User: The target is a phage tail assembly protein from Lonsdalea: MSDSEKYLLQFPYTTPAGERLTELTLRRLKAKDLKAVMKLTDNASDWDSLLLARASNMVPEDLDEMDLADFMELSKRFQKLSGVAKSEGTDGSTGAAGEVVSVSAE
The starting binder is this antibody Fv: VH: QVQLVQSGAEVKKPGSSVKVSCKASGYKSMLTLIHWVRQAPGQGLEWMGIIALAVGIAYYNQRFKGRVTITADESTSTAYMELSSLRSEDTAVYYCARDIAIMQYIDYWGQGTLVTVSS VL: DIVMTQTPLSLSVTPGQPASISCRSSQSLVKRFGTNLLHWYLQKPGQSPQLLIYKASNRFSGVPDRFSGSGSGTDFTLKISRVEAEDVGVYYCMQSVKLPPTFGQGTKLEIK

Predicted structure:
Amino acid sequence: MSDSEKYLLQFPYTTPAGERLTELTLRRLKAKDLKAVMKLTDNASDWDSLLLARASNMVPEDLDEMDLADFMELSKRFQKLSGVAKSEGTDGSTGAAGEVVSVSAE
Amino acid sequence: QVQLVQSGAEVKKPGSSVKVSCKASGYKSMLTLIHWVRQAPGQGLEWMGIIALAVGIAYYNQRFKGRVTITADESTSTAYMELSSLRSEDTAVYYCARDIAIMQYIDYWGQGTLVTVSS
Amino acid sequence: DIVMTQTPLSLSVTPGQPASISCRSSQSLVKRFGTNLLHWYLQKPGQSPQLLIYKASNRFSGVPDRFSGSGSGTDFTLKISRVEAEDVGVYYCMQSVKLPPTFGQGTKLEIK
């Protein structure tokens, strides 16, 4: 069973540290990730990006340079891996089933 | 579909405590946040606090300073809000409301729980 | 705390006419990538609040397209292009940038 997912960037870029980034690996979040982020800041607007940075093993500043199309797709896949995949409804709300969605789908 | 079902109305005496429950159903996520918001008769919305169901970390509105305790039972997807040292001005409808940490807006509200504080 | 100020506090509208509600914040509500964490809720008489618009301009599922949101930074507007009887209630803006999240005072919409 896979607990991570590789994502190939549509728009590769050079990070502020000078590294060429062409792909990422997303892992499933753990409870300690949520704890760490919430204890780090009460600026709730930062929680989603800090969680994504932890899941992708990236420095948050590197995410700031990502093309918006890639960021949005990465966030969508991150939601799926985190078990937030919608079963019915709109952008991120859950549908009728309430079932746990497998994000490591093989 | 997501539902937030709250415990029933309560009548309390000044100085006592009330504990309201909020069961989230229809979807489970480790990123689920439950807000507590109250509304006194004829008044606006006042935020009381928030909890992450999966990890039990809570933040509180300083206005309630030590009178509010928010807890969670992740196994039942239930959040609890306890307000102590009740006063007549605590008479209000108490709502729970759902957020997801990576969405960052409230999308669903519970039906509300009327708490009446009177002698 | 971020202060949210709504105007007007009360609005009386003839059915079929437009309505506009303003919400101003004491601090910018913009996060990275230009997203504004400002949301609009309607509380119909006797009901819980319900989401209308999230992140300034996005209609929630099931919300009629006569509702629209706009604005950025500190100044936001909710518009109803043609008010209907079912739109009666109190409208609230809310920010989710920083804890504690805060609401505007509410705008009561009535039919005249």
Where do they meet?

Expert: Mainly on the target's helices, around M38, A44 to S49, and L68 to Q79, plus the loop at V84. All structures and binding outcomes here are computed, not measured. Binder residues carry HC or LC for heavy or light chain, and unprefixed residues are the target's. Numbering is sequential along each chain.

User: What would you anticipate from HC I102R?

Expert: A large predicted decline. HC I102, in CDR-H3, rests against D48, F78 and Q79. The arginine variant cannot be placed reliably, so its contacts are unknown, but a charge may suit this partly nonpolar patch poorly. The start remains the current lead.

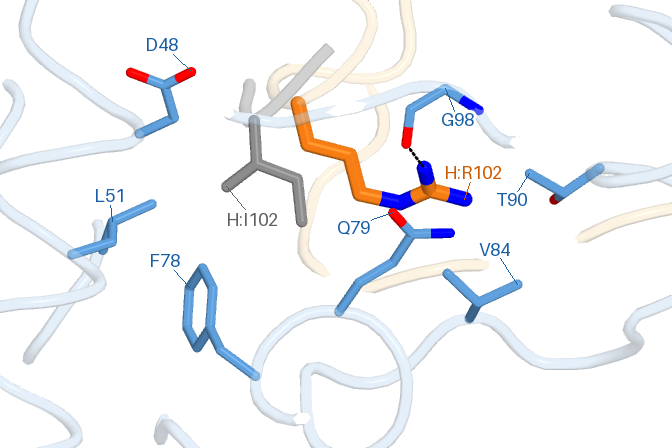
HC I102R near target D48, F78 and Q79, with the old side chain gray, the new orange and target residues blue. Dashes in these pictures mark polar contacts in a single prediction; only those that persist from model to model count as bonds in the text.

User: Is HC K28T predicted to be a stronger binder?

Expert: No, equivalent. This CDR-H1 lysine only grazes G83, and threonine makes no lasting contact, so little is at stake.

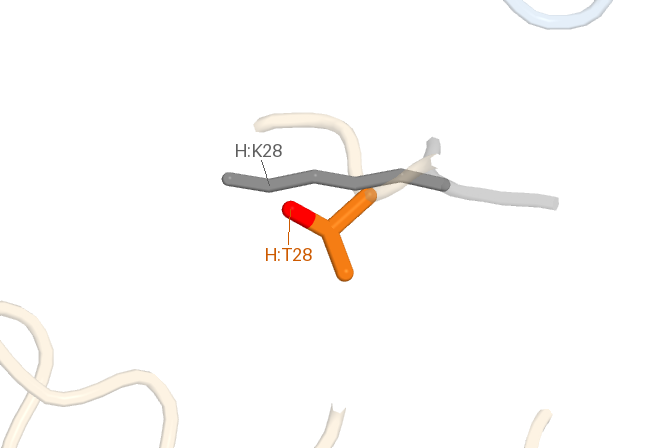
HC K28T, with no target residue close enough to draw.

User: Is HC S29E enhancing, neutral or detrimental?

Expert: Neutral, as modelled. In CDR-H1, serine brushes S82 and V84, while glutamate skims G83 and V84 just as lightly.

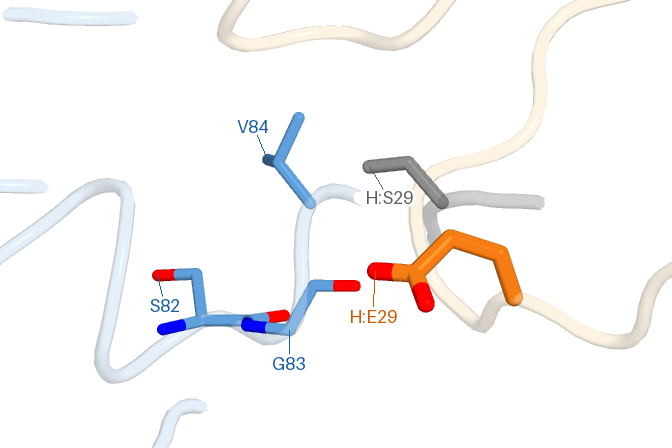
HC S29E near target S82, G83 and V84.

User: Does LC F33L bind more tightly?

Expert: No, predicted binding is essentially unchanged. Both side chains lie against L68 and F71, suggesting that this CDR-L1 position needs no aromatic ring.

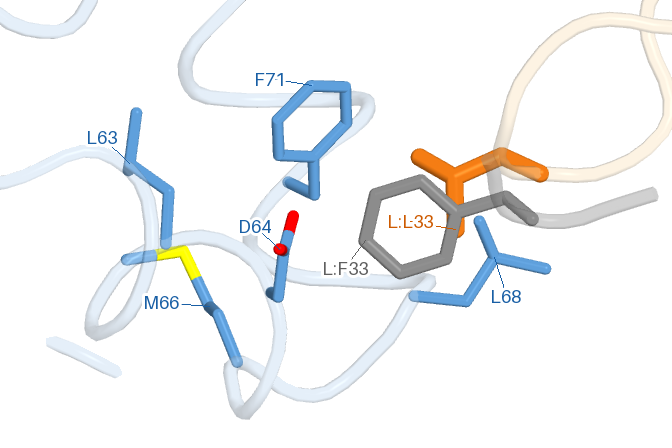
LC F33L near target L68 and F71.

User: What would you expect from LC S96T?

Expert: Essentially no predicted change. The CDR-L3 serine hardly reaches A44 and S45, and threonine only brushes S45. LC L99 loses its W47 contact at no evident cost.

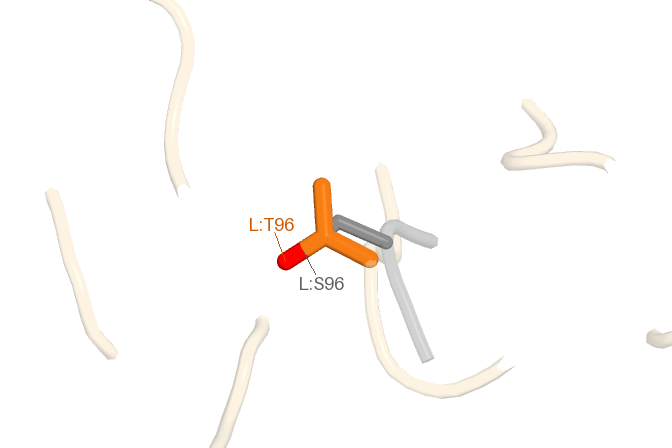
LC S96T, with no target residue within drawing range.

User: Is HC K28T + HC A101I stronger than the current lead?

Expert: Yes, stronger by prediction, and the pair becomes the current lead. In CDR-H3, alanine scarcely reaches W47, D48 and L51, whereas isoleucine settles against all three. HC T28 only grazes V84, and HC Q104 stops leaning on D48. Since HC K28T alone is neutral, the gain probably comes from isoleucine filling nonpolar space.

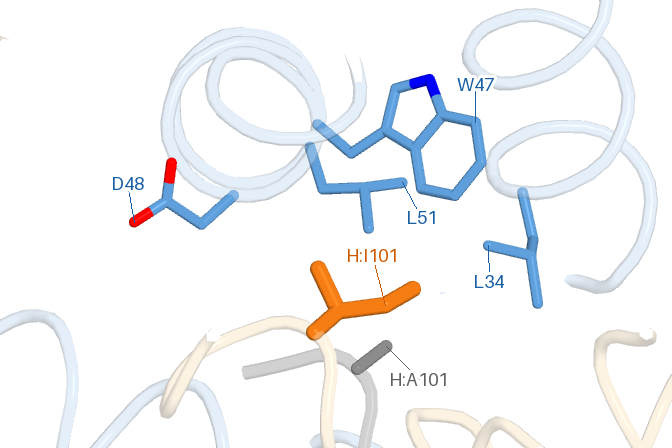
HC A101I near target W47, D48 and L51.

User: How would you classify HC I102F?

Expert: Enhancing, as computed, so it joins the current lead. Isoleucine here contacts F78 and Q79; phenylalanine keeps both and adds D48 and S75. Its broad ring plausibly covers more of these helices.

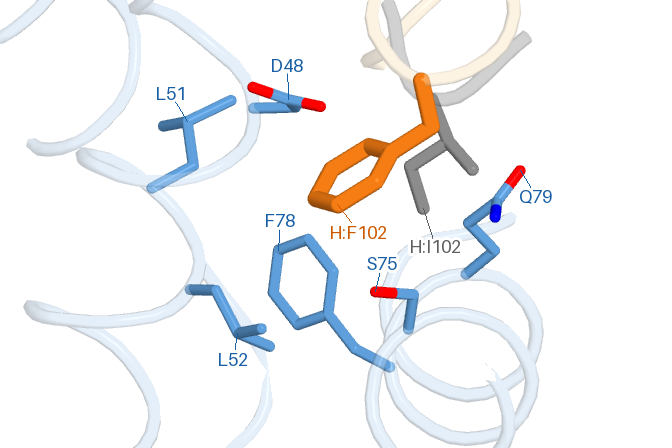
HC I102F near target D48, S75, F78 and Q79.

User: Does HC I101D tighten binding?

Expert: No, predicted binding is weaker. Aspartate gives up isoleucine's hold on W47, D48 and L51 and merely brushes V84, while HC F102 slides off D48 and S75. A carboxylate is probably unwelcome beside nonpolar residues and the acidic D48.

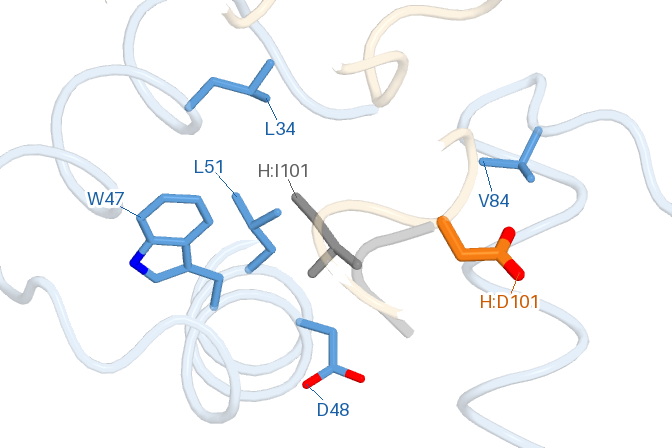
HC I101D near target W47, D48, L51 and V84.

User: What do you anticipate for HC Q104L?

Expert: Essentially no change in modelled binding. This CDR-H3 glutamine hydrogen-bonds to the S45 backbone, and leucine sits against A44 instead. LC R32 also gains a salt bridge to D64, so gains and losses may cancel.

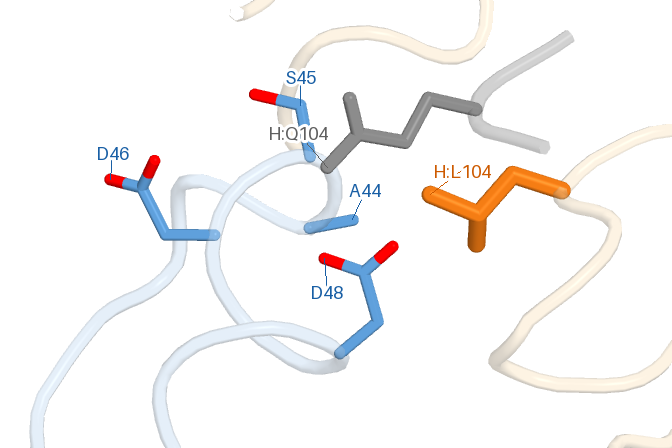
HC Q104L near target A44 and S45.

User: Is HC I101Y a stronger binder?

Expert: No, it is predicted to be weaker. Tyrosine keeps D48 but trades W47 and L51 for F78 and Q79. HC F102 loses D48 and S75, and HC L33 loses W47. The ring seems too bulky for isoleucine's niche.

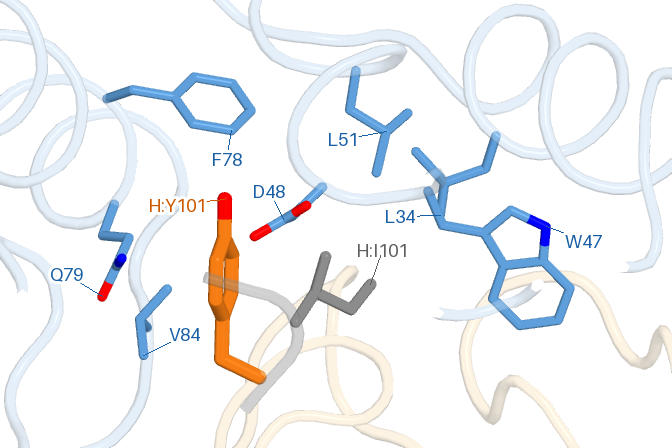
HC I101Y near target W47, D48, F78 and Q79.

User: How does HC I101R rate for affinity?

Expert: Strongly detrimental in the prediction. Arginine leaves W47, D48 and L51 for a salt bridge with D91, and HC L33 and HC F102 lose the same contacts as with tyrosine. The charge pair apparently cannot repay the lost packing.

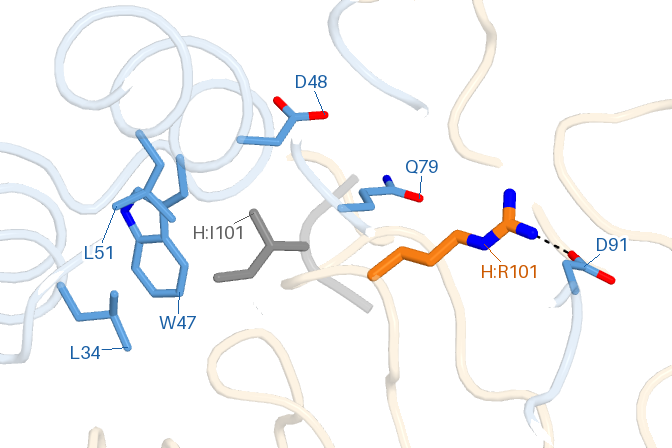
HC I101R near target W47, D48, L51 and D91.

User: Does HC F102S + LC K31S bind more tightly?

Expert: No, computed binding is weaker. HC S102 loses the ring's contacts with S75 and F78 and only skims D48 and Q79. In CDR-L1, LC S31 hardly reaches S45, where lysine rests. Both shorter side chains give up contact, and this trial cannot divide the blame.

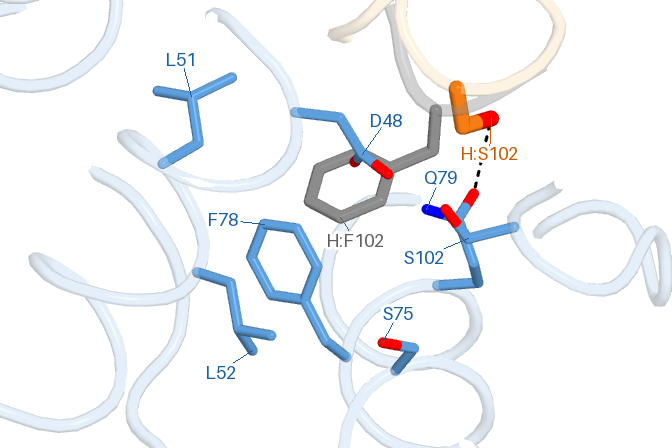
HC F102S near target D48, S75, F78 and Q79.

User: What should HC T28Y do?

Expert: Essentially nothing to predicted binding. Threonine has no stable contact, and tyrosine only grazes V84 and A85. The position appears too peripheral to matter much.

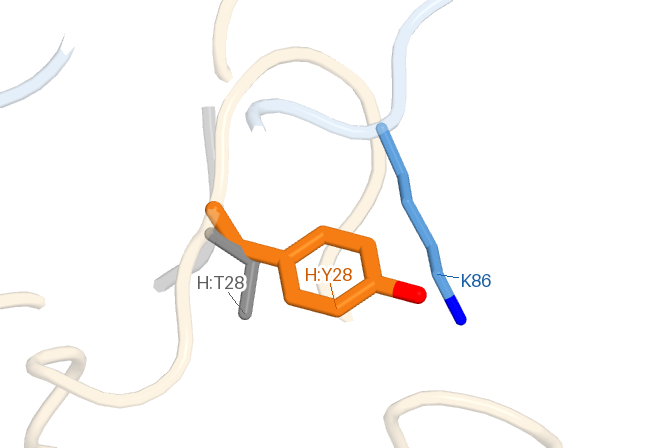
HC T28Y near target K86.

User: Is LC L99S stronger than the current lead?

Expert: Yes, stronger as modelled, and it is carried forward. This CDR-L3 leucine lies against D42, A44 and W47. Serine keeps only D42 of these but adds a backbone hydrogen bond with N43. The smaller, polar residue may let the two loops fit together better as the binder shifts.

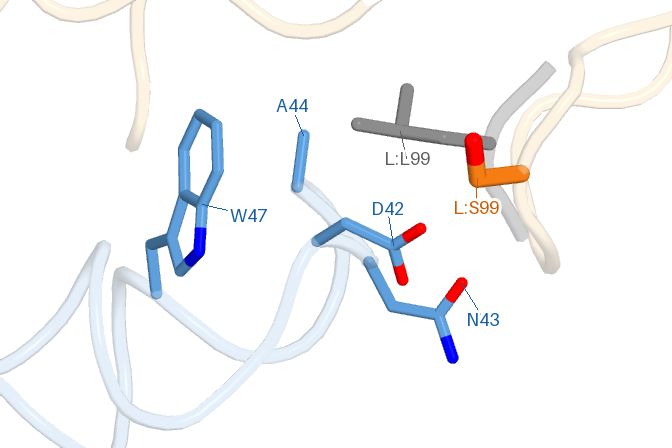
LC L99S near target D42, N43, A44 and W47.

User: Is HC Y27K enhancing, neutral or detrimental?

Expert: Neutral, by prediction. The CDR-H1 tyrosine hydrogen-bonds to the G83 backbone and contacts V84, A97 and V100, while lysine just brushes A85. The contacts don't explain why that loss is tolerated.

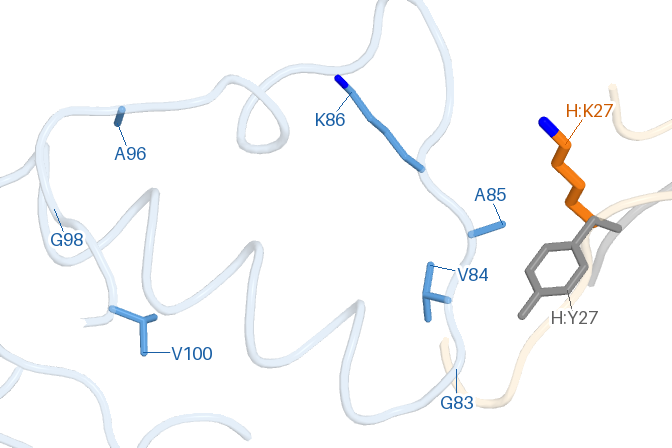
HC Y27K near target G83, V84, A85 and V100.

User: Does LC K31D hold the target more tightly?

Expert: No, predicted binding is weaker. Lysine hydrogen-bonds to S45 and forms a salt bridge with D46. Aspartate finds no steady partner, and neighbouring LC R32 loses D46 too. Repulsion from this acidic stretch is a likely cause.

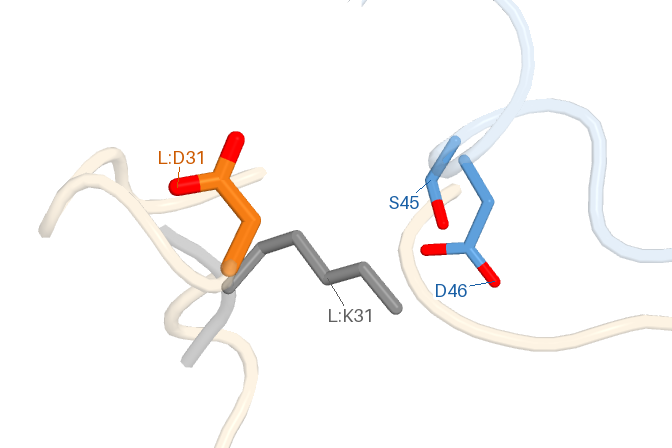
LC K31D near target S45 and D46.

User: What would you expect of LC F33H?

Expert: Essentially no computed change. Histidine retains L68 and F71, adds D64, and hydrogen-bonds to the backbones of L63 and M66. Those gains may be offset by the cost of burying a polar ring, or by HC M30 losing L29 and K30.

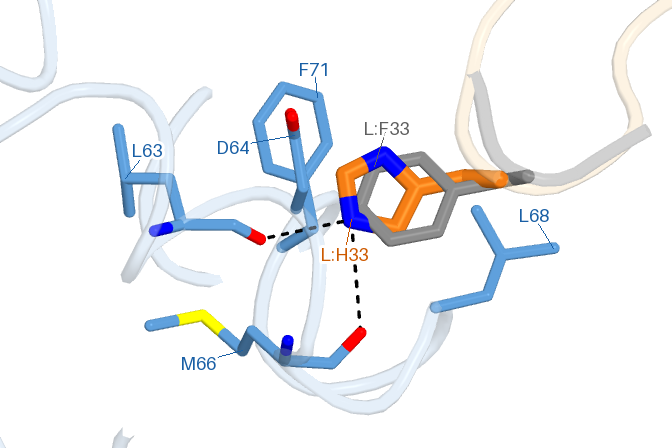
LC F33H near target L63, M66, L68 and F71.

User: Is LC R32K a stronger binder?

Expert: No, equivalent in the prediction. The CDR-L1 arginine forms salt bridges with D46 and D48 and hydrogen bonds with S49 and the S45 backbone. Lysine pairs with D64 instead, suggesting that a positive charge here has alternative partners.

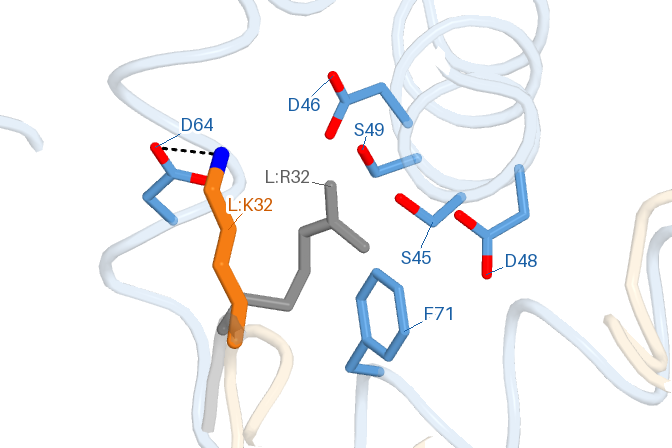
LC R32K near target D46, D48, S49 and D64.

User: Which design ranks best overall?

Expert: The one with the mutations HC K28T + HC A101I + HC I102F + LC L99S: VH: QVQLVQSGAEVKKPGSSVKVSCKASGYTSMLTLIHWVRQAPGQGLEWMGIIALAVGIAYYNQRFKGRVTITADESTSTAYMELSSLRSEDTAVYYCARDIIFMQYIDYWGQGTLVTVSS VL: DIVMTQTPLSLSVTPGQPASISCRSSQSLVKRFGTNLLHWYLQKPGQSPQLLIYKASNRFSGVPDRFSGSGSGTDFTLKISRVEAEDVGVYYCMQSVKSPPTFGQGTKLEIK
It is predicted to bind far better than the start, with a confidently modelled interface.

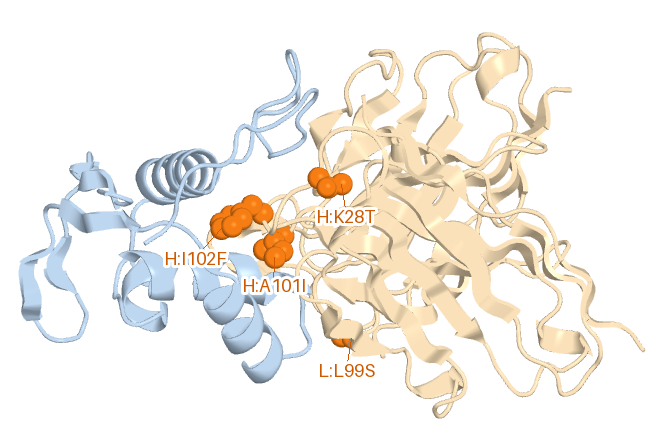
The final complex, with the target pale blue, the binder pale orange and side chains differing from the start as orange spheres.

User: What does this target want from a binder?

Expert: The predictions favor a well-fitted nonpolar CDR-H3: isoleucine at HC 101 against W47 and L51, and phenylalanine at HC 102 against S75, F78 and Q79. They also favor a small serine at LC 99 beside D42 and N43, and positive charge at LC 31, and perhaps LC 32, facing the target's aspartates. HC V55, HC I57 and HC Y59 cover the helix around K35 and M38, though no trial tests them.

They disfavor charge or a bulky ring at HC 101, arginine at HC 102, and an acid at LC 31. The substitutions tried at HC 27 to 29, HC 104, LC 33 and LC 96 make little predicted difference, even when they add hydrogen bonds.